Adenosylcobinamide kinase, a bacterial enzyme of cobalamin biosynthesis, poses a mixed chemical problem: exposed aromatic rings lie among acidic and basic side chains, so a binder has to cover greasy patches while accommodating both charges. The candidate here was an 88-residue helical minibinder. All structures and binding outcomes below were predicted computationally, not measured.

Target: MGKLIFITGGARSGKSSYAEKLAISLGGDILYIATSKPFDEEMKERVKKHRERRPKNWGTLEAYKDFDSKLLIETKGKSGVLLDCITNMVTNLIFEKLPSEENITTRDAEKVQKYVEDEIEKLIRVIENIDMPFIIVTNEVGMSLVPEYPLGRLFRDIAGFVNQMLAKKADEVYLCISGIPMKIK

Starting binder: MSGKSLEELLLEVVEEVKEEGILSEEEAERNKKLVEFLRMFMDDDDDDTKEQAVRLFKKLLRNKFKPEDVFINMLVFFELIDMEALQN

Predicted starting complex, target first:
């Protein structure tokens, strides 16, 4: 069974750079999972440039859901997986199921959270069944004040639960601060 | 170089696009709340990063992207900036 490595940090913490260094250190072909779904053409082109900077032998899977059906196929011949990042995955899943960001009922929020949790459980199950290291990058979400923006509150709550789910399952957890990775599990 | 935070700059963009007649008062208020939420992905970013964020945000608002699409694209921007941050 492969090792799950969970990397978190704030903005500009070096978390993505550290994750990439870890993936490179595994050697071989890495599967990079790109969870972002930009709609702007300039941002699409910027994402493409970042893809082109990664080693040419790395595979890329553009997905934010259905990992239980995708990863067993896409990981064949790979030495490890790098998913960057959970924040975009959670955001895309929320928007897929949320009927309106303005009138979020308790029932709507519960349905969205359940949907996101189910997709995370699918990811966890497939990670447990692949035989290679799996590296996940996430954002450390804030705790001090509840956002007035309803989507912000929903996002913060769900992302927090997802980070706890993944950290609980992870074999190693790193907190990146100012470019310095600190192993906390 | 203005010394303004990225949050302040993005709030100014919302007002600018509203004054241009593109955003209604209600739409401007929603985008101001969105900017406050986006703060969690901001840092003490350099002027070049701030200029890029401002340009993208202004483009998204001027093209009347839905709030969820604005949010997604700004998150992608901040993710890419995180990837470009150097680690010694």
């Amino acid at each position: 069974m492969g090792k799950l490595i969970f990397i978190t940090g704030g903005a500009r913490s070096g978390k993505s750079s550290y994750a990439e260094k870890l993936a490179i250190s595994l050697g071989g072909d890495i599967l990079y999972i790109a969870t972002s779904k930009p709609f702007d053409e300039e941002m699409k082109e910027r994402v493409k440039k970042h893809r082109e900077r990664r080693p040419k032998n790395w595979g890329t899977l553009e997905a934010y859901k259905d990992f239980d059906s995708k990863l067993l196929i896409e990981t064949k011949g790979k030495s490890g997986v790098l998913l960057d990042c959970i924040t975009n995955m959670v955001t895309n899943l929320i928007f897929e199921k949320l009927p309106s960001e303005e009138n979020i009922t308790t029932r709507d929020a519960e349905k969205v959270q359940k949907y996101v949790e189910d997709e995370i459980e699918k990811l966890i199950r497939v990670i447990e069944n692949i035989d290679m290291p799996f590296i996940i990058v996430t954002n450390e979400v804030g705790m001090s004040l509840v956002p007035e923006y309803p989507l912000g509150r929903l996002f913060r709550d769900i992302a927090g639960f997802v980070n706890q789910m993944l950290a609980k399952k992870a074999d190693e957890v790193y907190l990146c601060i100012s470019g310095i990775p600190m192993k906390i599990k | 170089m203005s010394g303004k935070s990225l949050e302040e700059l993005l709030l100014e963009v919302v007002e600018e696009v509203k004054e241009e007649g593109i955003l209604s008062e209600e739409e401007a208020e929603r985008n101001k709340k969105l900017v406050e939420f986006l703060r969690m992905f901001m840092d003490d970013d350099d002027d070049d990063t701030k200029e890029q964020a401002v340009r993208l945000f202004k483009k998204l608002l001027r093209n009347k992207f839905k709030p969820e699409d604005v949010f997604i694209n700004m998150l992608v921007f901040f993710e890419l900036i995180d990837m470009e941050a150097l680690q010694n």

Each mutant was compared with the parent, meaning the best design so far. Substituted residues belong to the binder, and their contact partners to the target.

The first mutant had alanine in place of Met40, lysine in place of Arg55 and isoleucine in place of Asn73. The originals had respectively touched target Val141 and Phe155, paired with Glu42, and hydrogen-bonded to the Phe39 and Asp40 backbone. The predicted call was reduced binding. The salt bridge disappeared and Ile73 merely rested against Phe39, so lost polar contacts probably contributed.

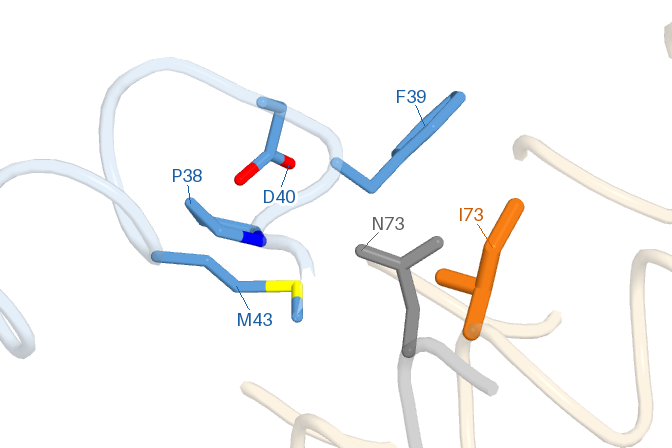
Isoleucine (orange) in place of Asn73 (gray), beside target Phe39 and Asp40 (blue). Dashes in these pictures mark polar contacts in a single prediction; some don't hold up in repeat predictions, and the text doesn't count them.

Next came asparagine in place of both Arg30 and Leu80, and tryptophan in place of Glu68. Arg30 had paired with target Glu102, Glu68 had touched Phe95, and Leu80 had nestled against Arg46, Val47 and His50. Engineered into the parent, these loosened modelled binding. Trp68 reached more surface, but apparently could not offset losing Glu102, Val47 and His50 as partners at the other positions.

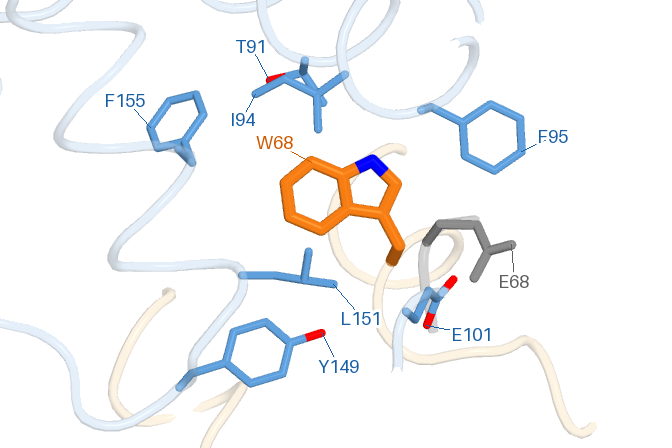
Tryptophan in place of Glu68, near target Phe95 and Glu101.

Another mutant put leucine in place of Phe37, tryptophan in place of Phe78 and arginine in place of Leu80. Phe37 had covered target Tyr149, Gly152 and Phe155, while Phe78's backbone bonded to Arg12. The swaps left a weaker predicted binder. Leu37 kept only Phe155, Arg80 only His50, and Trp78 just grazed Arg12, suggesting a poorer fit.

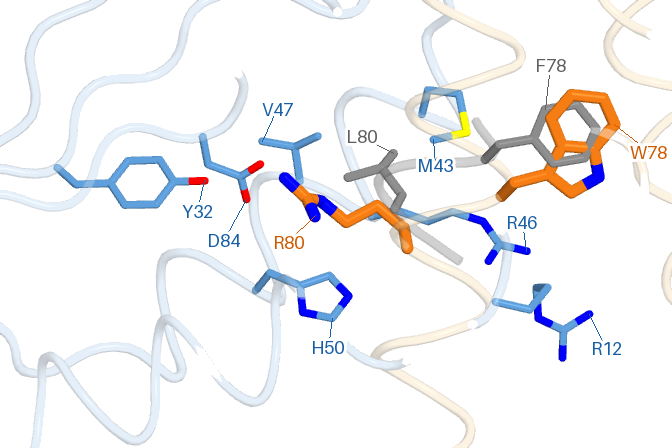
Arginine in place of Leu80 and tryptophan in place of Phe78, near target His50 and Arg12.

Glutamate went in place of Lys33 and Asp43, neighbors of target Tyr149 and Arg12 respectively, with asparagine in place of Asp82, which had bridged Arg12 and Lys15. The prediction flagged an affinity loss. Neutral Asn82 could make neither salt bridge, the likeliest cost.

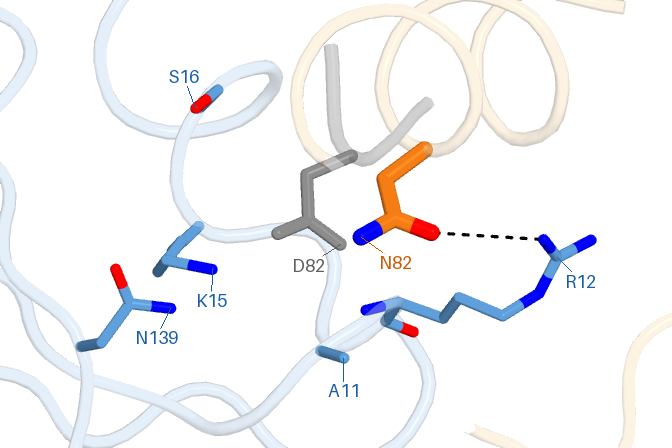
Asparagine in place of Asp82, near target Arg12 and Lys15.

Then came aspartate in place of Glu36, glutamate in place of Asp45 and glutamine in place of Glu79. Glu36 had lacked a stable partner, Asp45 had paired with target Arg12, and Glu79, on helix 4, had bonded to Asn88 beside acidic Asp84. The predicted call was enhanced binding, and this became the parent. Gln79 hydrogen-bonded to both Asp84 and Asn88, plausibly relieving repulsion. However, Asp36 also gained bonds to the Glu148 and Tyr149 backbone, so credit could not be assigned.

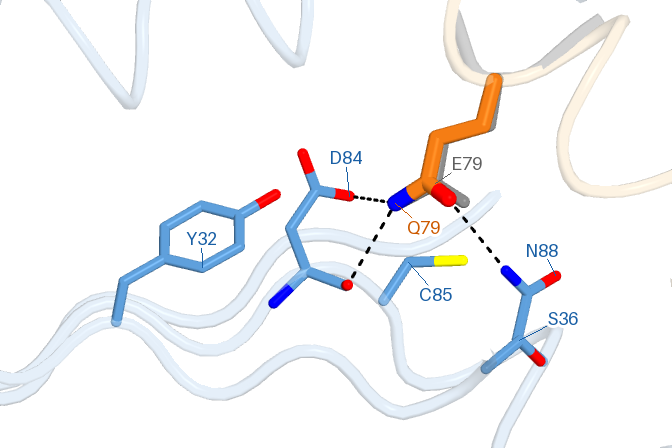
Glutamine in place of Glu79, near target Asp84 and Asn88.

The following mutant had tyrosine in place of Met40, serine in place of Asp69 and valine in place of Leu80, whose partners had included target Phe155, Phe39 and Val47 respectively. Built into the parent, these loosened predicted binding. Tyr40 traded Val141 for Ser144 and the shorter Val80 missed Val47, perhaps weakening hydrophobic packing.

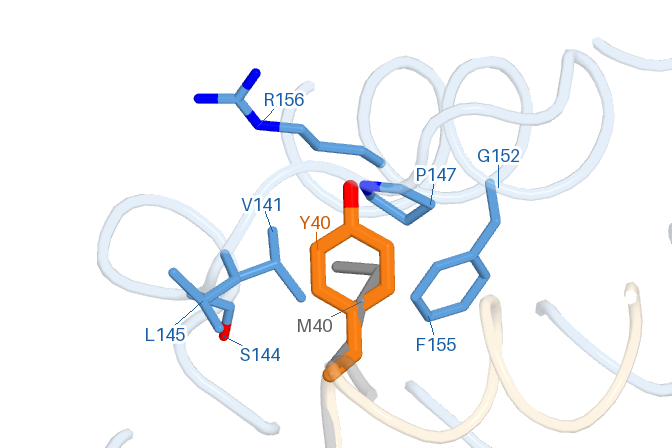
Tyrosine in place of Met40, near target Ser144 and Phe155.

On helix 4, tyrosine went in place of Leu75, glutamate in place of Val76 and serine in place of the unengaged Ala85. Leu75 had touched target Asn88 and Thr91, and Val76 had touched Ser36 and Pro38. The swaps left a far weaker predicted binder. Despite new hydrogen bonds to Asn139 and Ser36, burying a charge and a bulky ring was probably expensive.

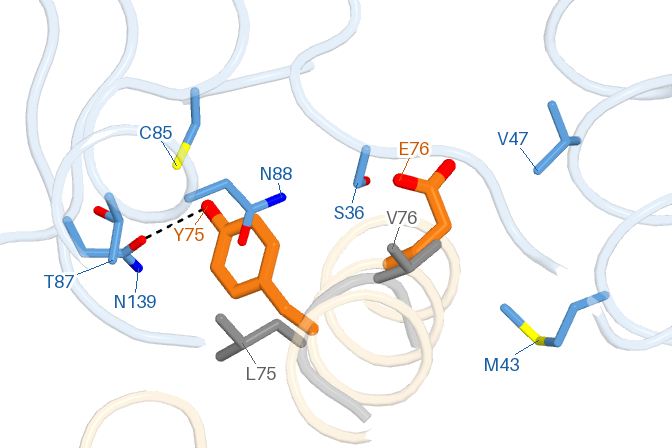
Glutamate in place of Val76 and tyrosine in place of Leu75, near target Ser36 and Asn139.

Next were tyrosine in place of Leu56, arginine in place of Glu68 and isoleucine in place of Phe71. Leu56, on helix 3, had lain against target Asp40 and Met43, the others against Phe95. The prediction flagged an affinity gain, and all three were carried forward. Tyr56 hydrogen-bonded to Asp40, while Arg68 paired with Glu101 and bonded to the Phe95 and Leu98 backbone. Added donors likely suited these acidic surroundings.

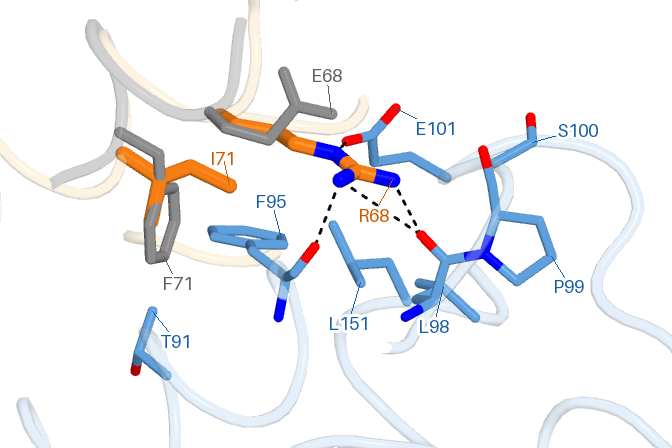
Arginine in place of Glu68 and isoleucine in place of Phe71, near target Phe95 and Glu101.

Glutamine in place of Phe41 came with aspartate in place of Phe78 and threonine in place of the peripheral Gln87. Both phenylalanines had bonded to target Arg12 through their backbones, and Phe41 had covered Thr87, Asn139 and Phe155. The predicted call was reduced binding. Gln41 bonded to Asn139, but both Arg12 bonds vanished, suggesting the rings had helped position the backbone.

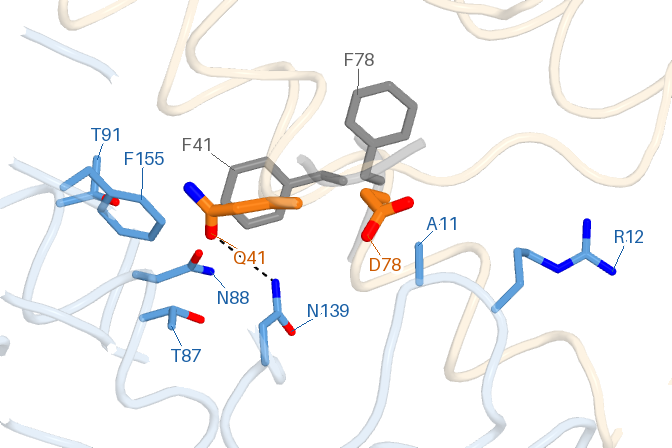
Glutamine in place of Phe41 and aspartate in place of Phe78, near target Asn139 and Arg12.

Then glutamate went in place of Met40, arginine in place of Asp43 and histidine in place of Tyr56. These had respectively touched target Phe155, grazed Arg12 and bonded to Asp40. Together the substitutions roughly preserved modelled binding and were not kept. Glu40 found hydrogen bonds to Gly142 and Ser144, possibly balancing lost contacts.

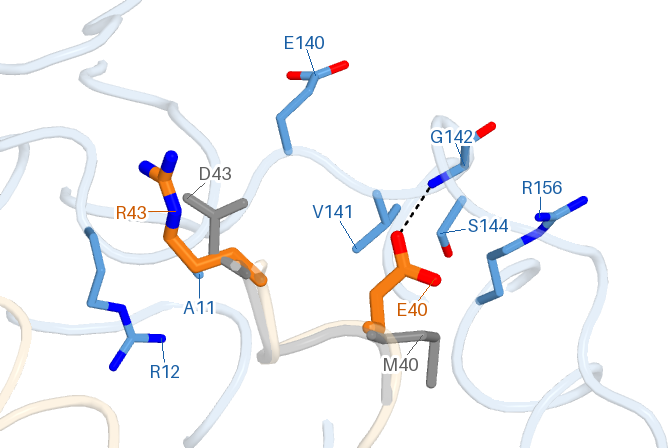
Glutamate in place of Met40 and arginine in place of Asp43, near target Ser144 and Arg12.

Another mutant had phenylalanine in place of Lys33, glutamine in place of Ile71 and arginine in place of Asn73. Lys33 had paired with target Glu102, Ile71 had touched Phe95, and Asn73 had held the Phe39 loop's backbone. The swaps left a weaker predicted binder. Arg73 paired with Asp40, seemingly poor compensation for the lost backbone bonds.

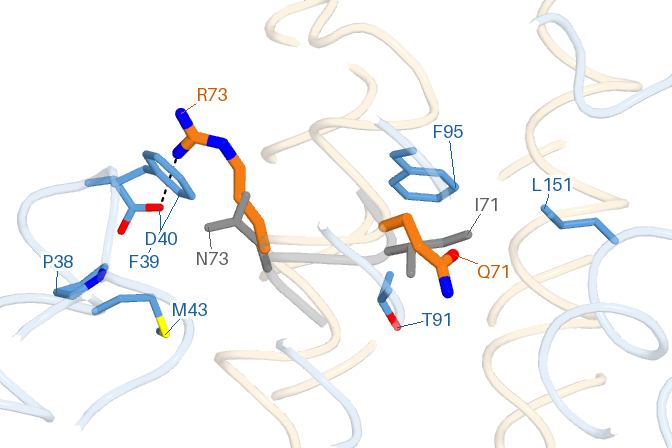
Arginine in place of Asn73 and glutamine in place of Ile71, near target Asp40 and Phe95.

Proline in place of Asp43 and valine in place of Phe65 altered loop residues near target Arg12 and Asp40, alongside phenylalanine in place of Leu80. The prediction flagged an affinity loss. Phe80 kept leucine's partners, but Val65 lost contact and binder Phe41 lost its Arg12 bond; the contacts singled out no cause.

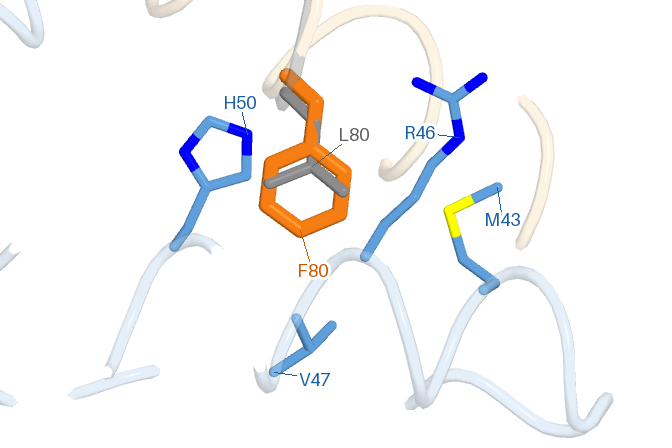
Phenylalanine in place of Leu80, near target Arg46, Val47 and His50.

Next came threonine in place of Lys33, valine in place of Ile71 and isoleucine in place of Val76, previously against target Glu102, Phe95 and Pro38 respectively. The predicted call was essentially no change, so the parent stayed. Val71 retained Phe95 and Ile76 added Ser36 and Lys37, suggesting room for similar aliphatic groups.

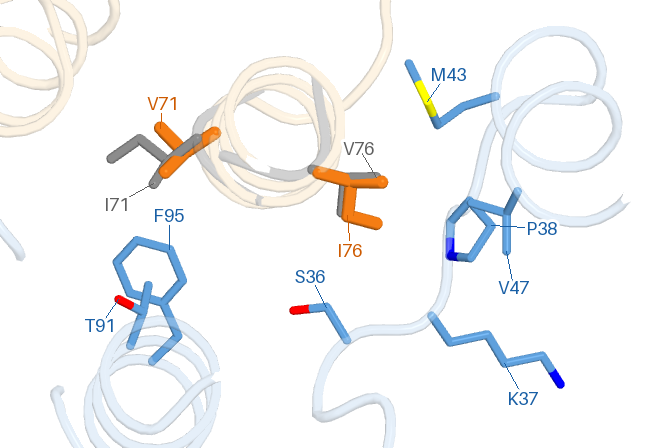
Isoleucine in place of Val76 and valine in place of Ile71, near target Pro38 and Phe95.

Lysine went in place of Asn73, glutamine in place of Phe78 and methionine in place of Gln79. Between them, the originals had hydrogen-bonded to target Phe39, Asp40, Arg12, Asp84 and Asn88. Engineered into the parent, these greatly loosened predicted binding. None of the replacements kept those bonds, which likely left helix 4 poorly anchored.

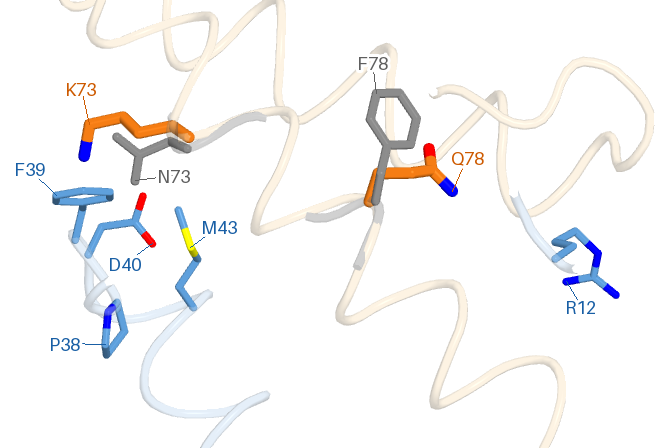
Lysine in place of Asn73 and glutamine in place of Phe78, near target Phe39 and Arg12.

The next mutant had arginine in place of Lys33, proline in place of Arg55 and phenylalanine in place of Leu86. The first two had paired with target Glu102 and Glu42, and Leu86 had touched Gly14 and Ser17. The swaps left an about equally good predicted binder and were not retained. Arg33 kept its salt bridge, and Phe86's wider reach perhaps offset the bridge lost at Pro55.

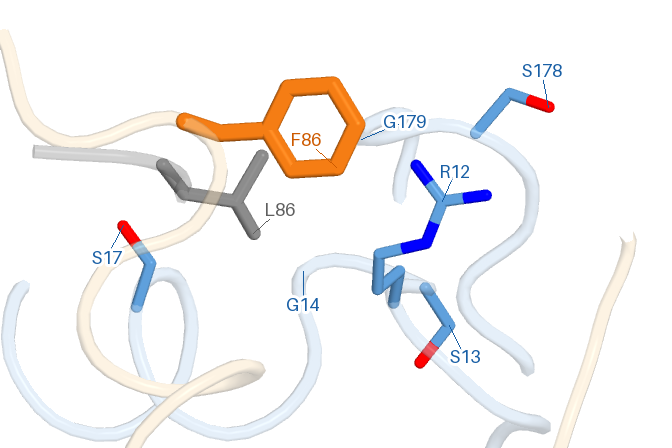
Phenylalanine in place of Leu86, near target Gly14 and Ser178.

Leucine in place of Arg39, which had bonded to target Val146's backbone, came with serine in place of Arg68 and glutamate in place of Gln79, the partners of Glu101 and Asp84. The prediction flagged a large affinity loss. Both arginines' polar contacts disappeared and Glu79 again faced Asp84, probably compounding the damage.

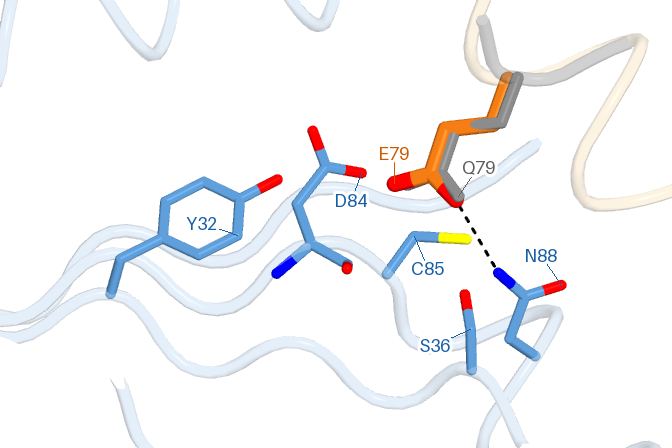
Glutamate in place of Gln79, near target Asp84 and Asn88.

Then came lysine in place of Ser2, glutamine in place of Asp69 and asparagine in place of Leu86. Ser2 had no lasting partner, Asp69 had touched target Phe39, and Leu86 had touched Gly14 and Ser17. The predicted call was enhanced binding, making this the parent. The new residues gained no partners, so their contacts explained little, though binder Phe65 and Asn73 now leaned on Phe39.

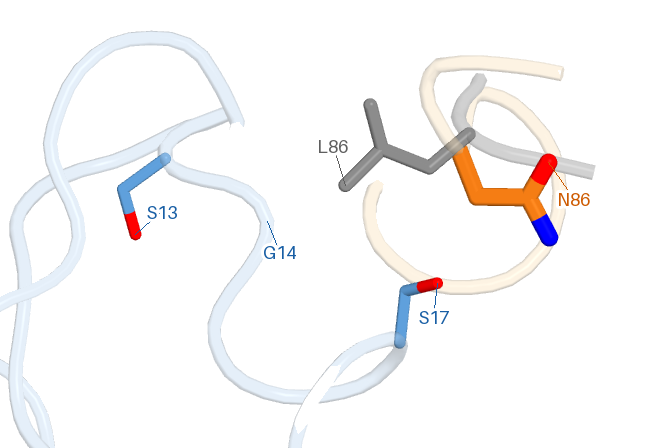
Asparagine in place of Leu86, near target Gly14 and Ser17.

Leucine went in place of Arg39, lysine in place of Leu75 and tyrosine in place of Leu80, formerly against target Leu145, Thr91 and His50 respectively. Added to the parent, these loosened modelled binding. Leu39 lost contact, and Lys75's bonds to Thr87 and Asn88 may not have repaid stripping water from its charge.

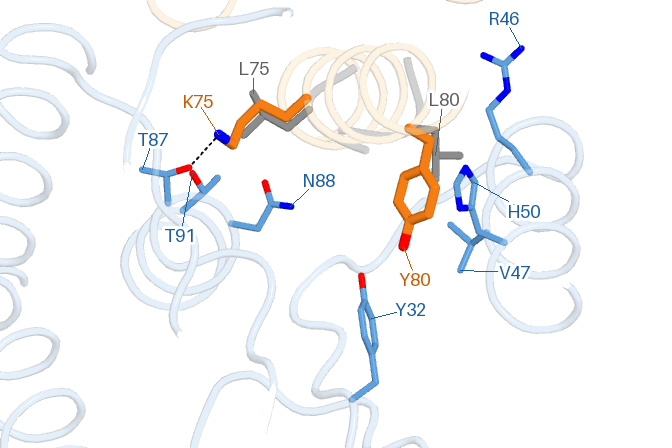
Tyrosine in place of Leu80 and lysine in place of Leu75, near target His50 and Asn88.

The best design carried Lys2, Asp36, Glu45, Tyr56, Arg68, Gln69, Ile71, Gln79 and Asn86. It was predicted to bind far better than the start, with a confidently modelled interface.

Final binder: MKGKSLEELLLEVVEEVKEEGILSEEEAERNKKLVDFLRMFMDDEDDDTKEQAVRYFKKLLRNKFKPRQVIINMLVFFQLIDMEANQN

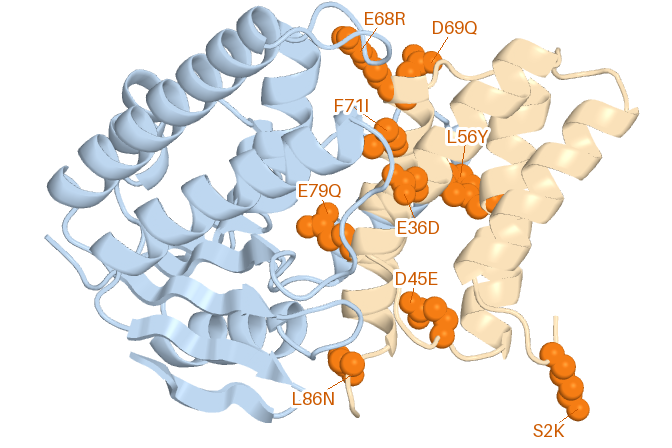
The final complex, with the target pale blue, the binder pale orange and substituted side chains as orange spheres.

Because substitutions came in threes, individual preferences remained inferences. The predictions favored aromatic binder residues at 37 and 41 against target Phe155, and aliphatic ones along helix 4: leucine at 75 and 80, isoleucine or valine at 71 and 76. Around that core they favored neutral amides at 73 and 79, Asp82 facing target Arg12 and Lys15, Arg68 facing Glu101, and hydrogen bonds from binder Asp36, Arg39 and Tyr56. They disfavored an acid opposite target Asp84, charges at binder positions 75 or 76, and every mutant that replaced Asn73, Phe78 or Leu80.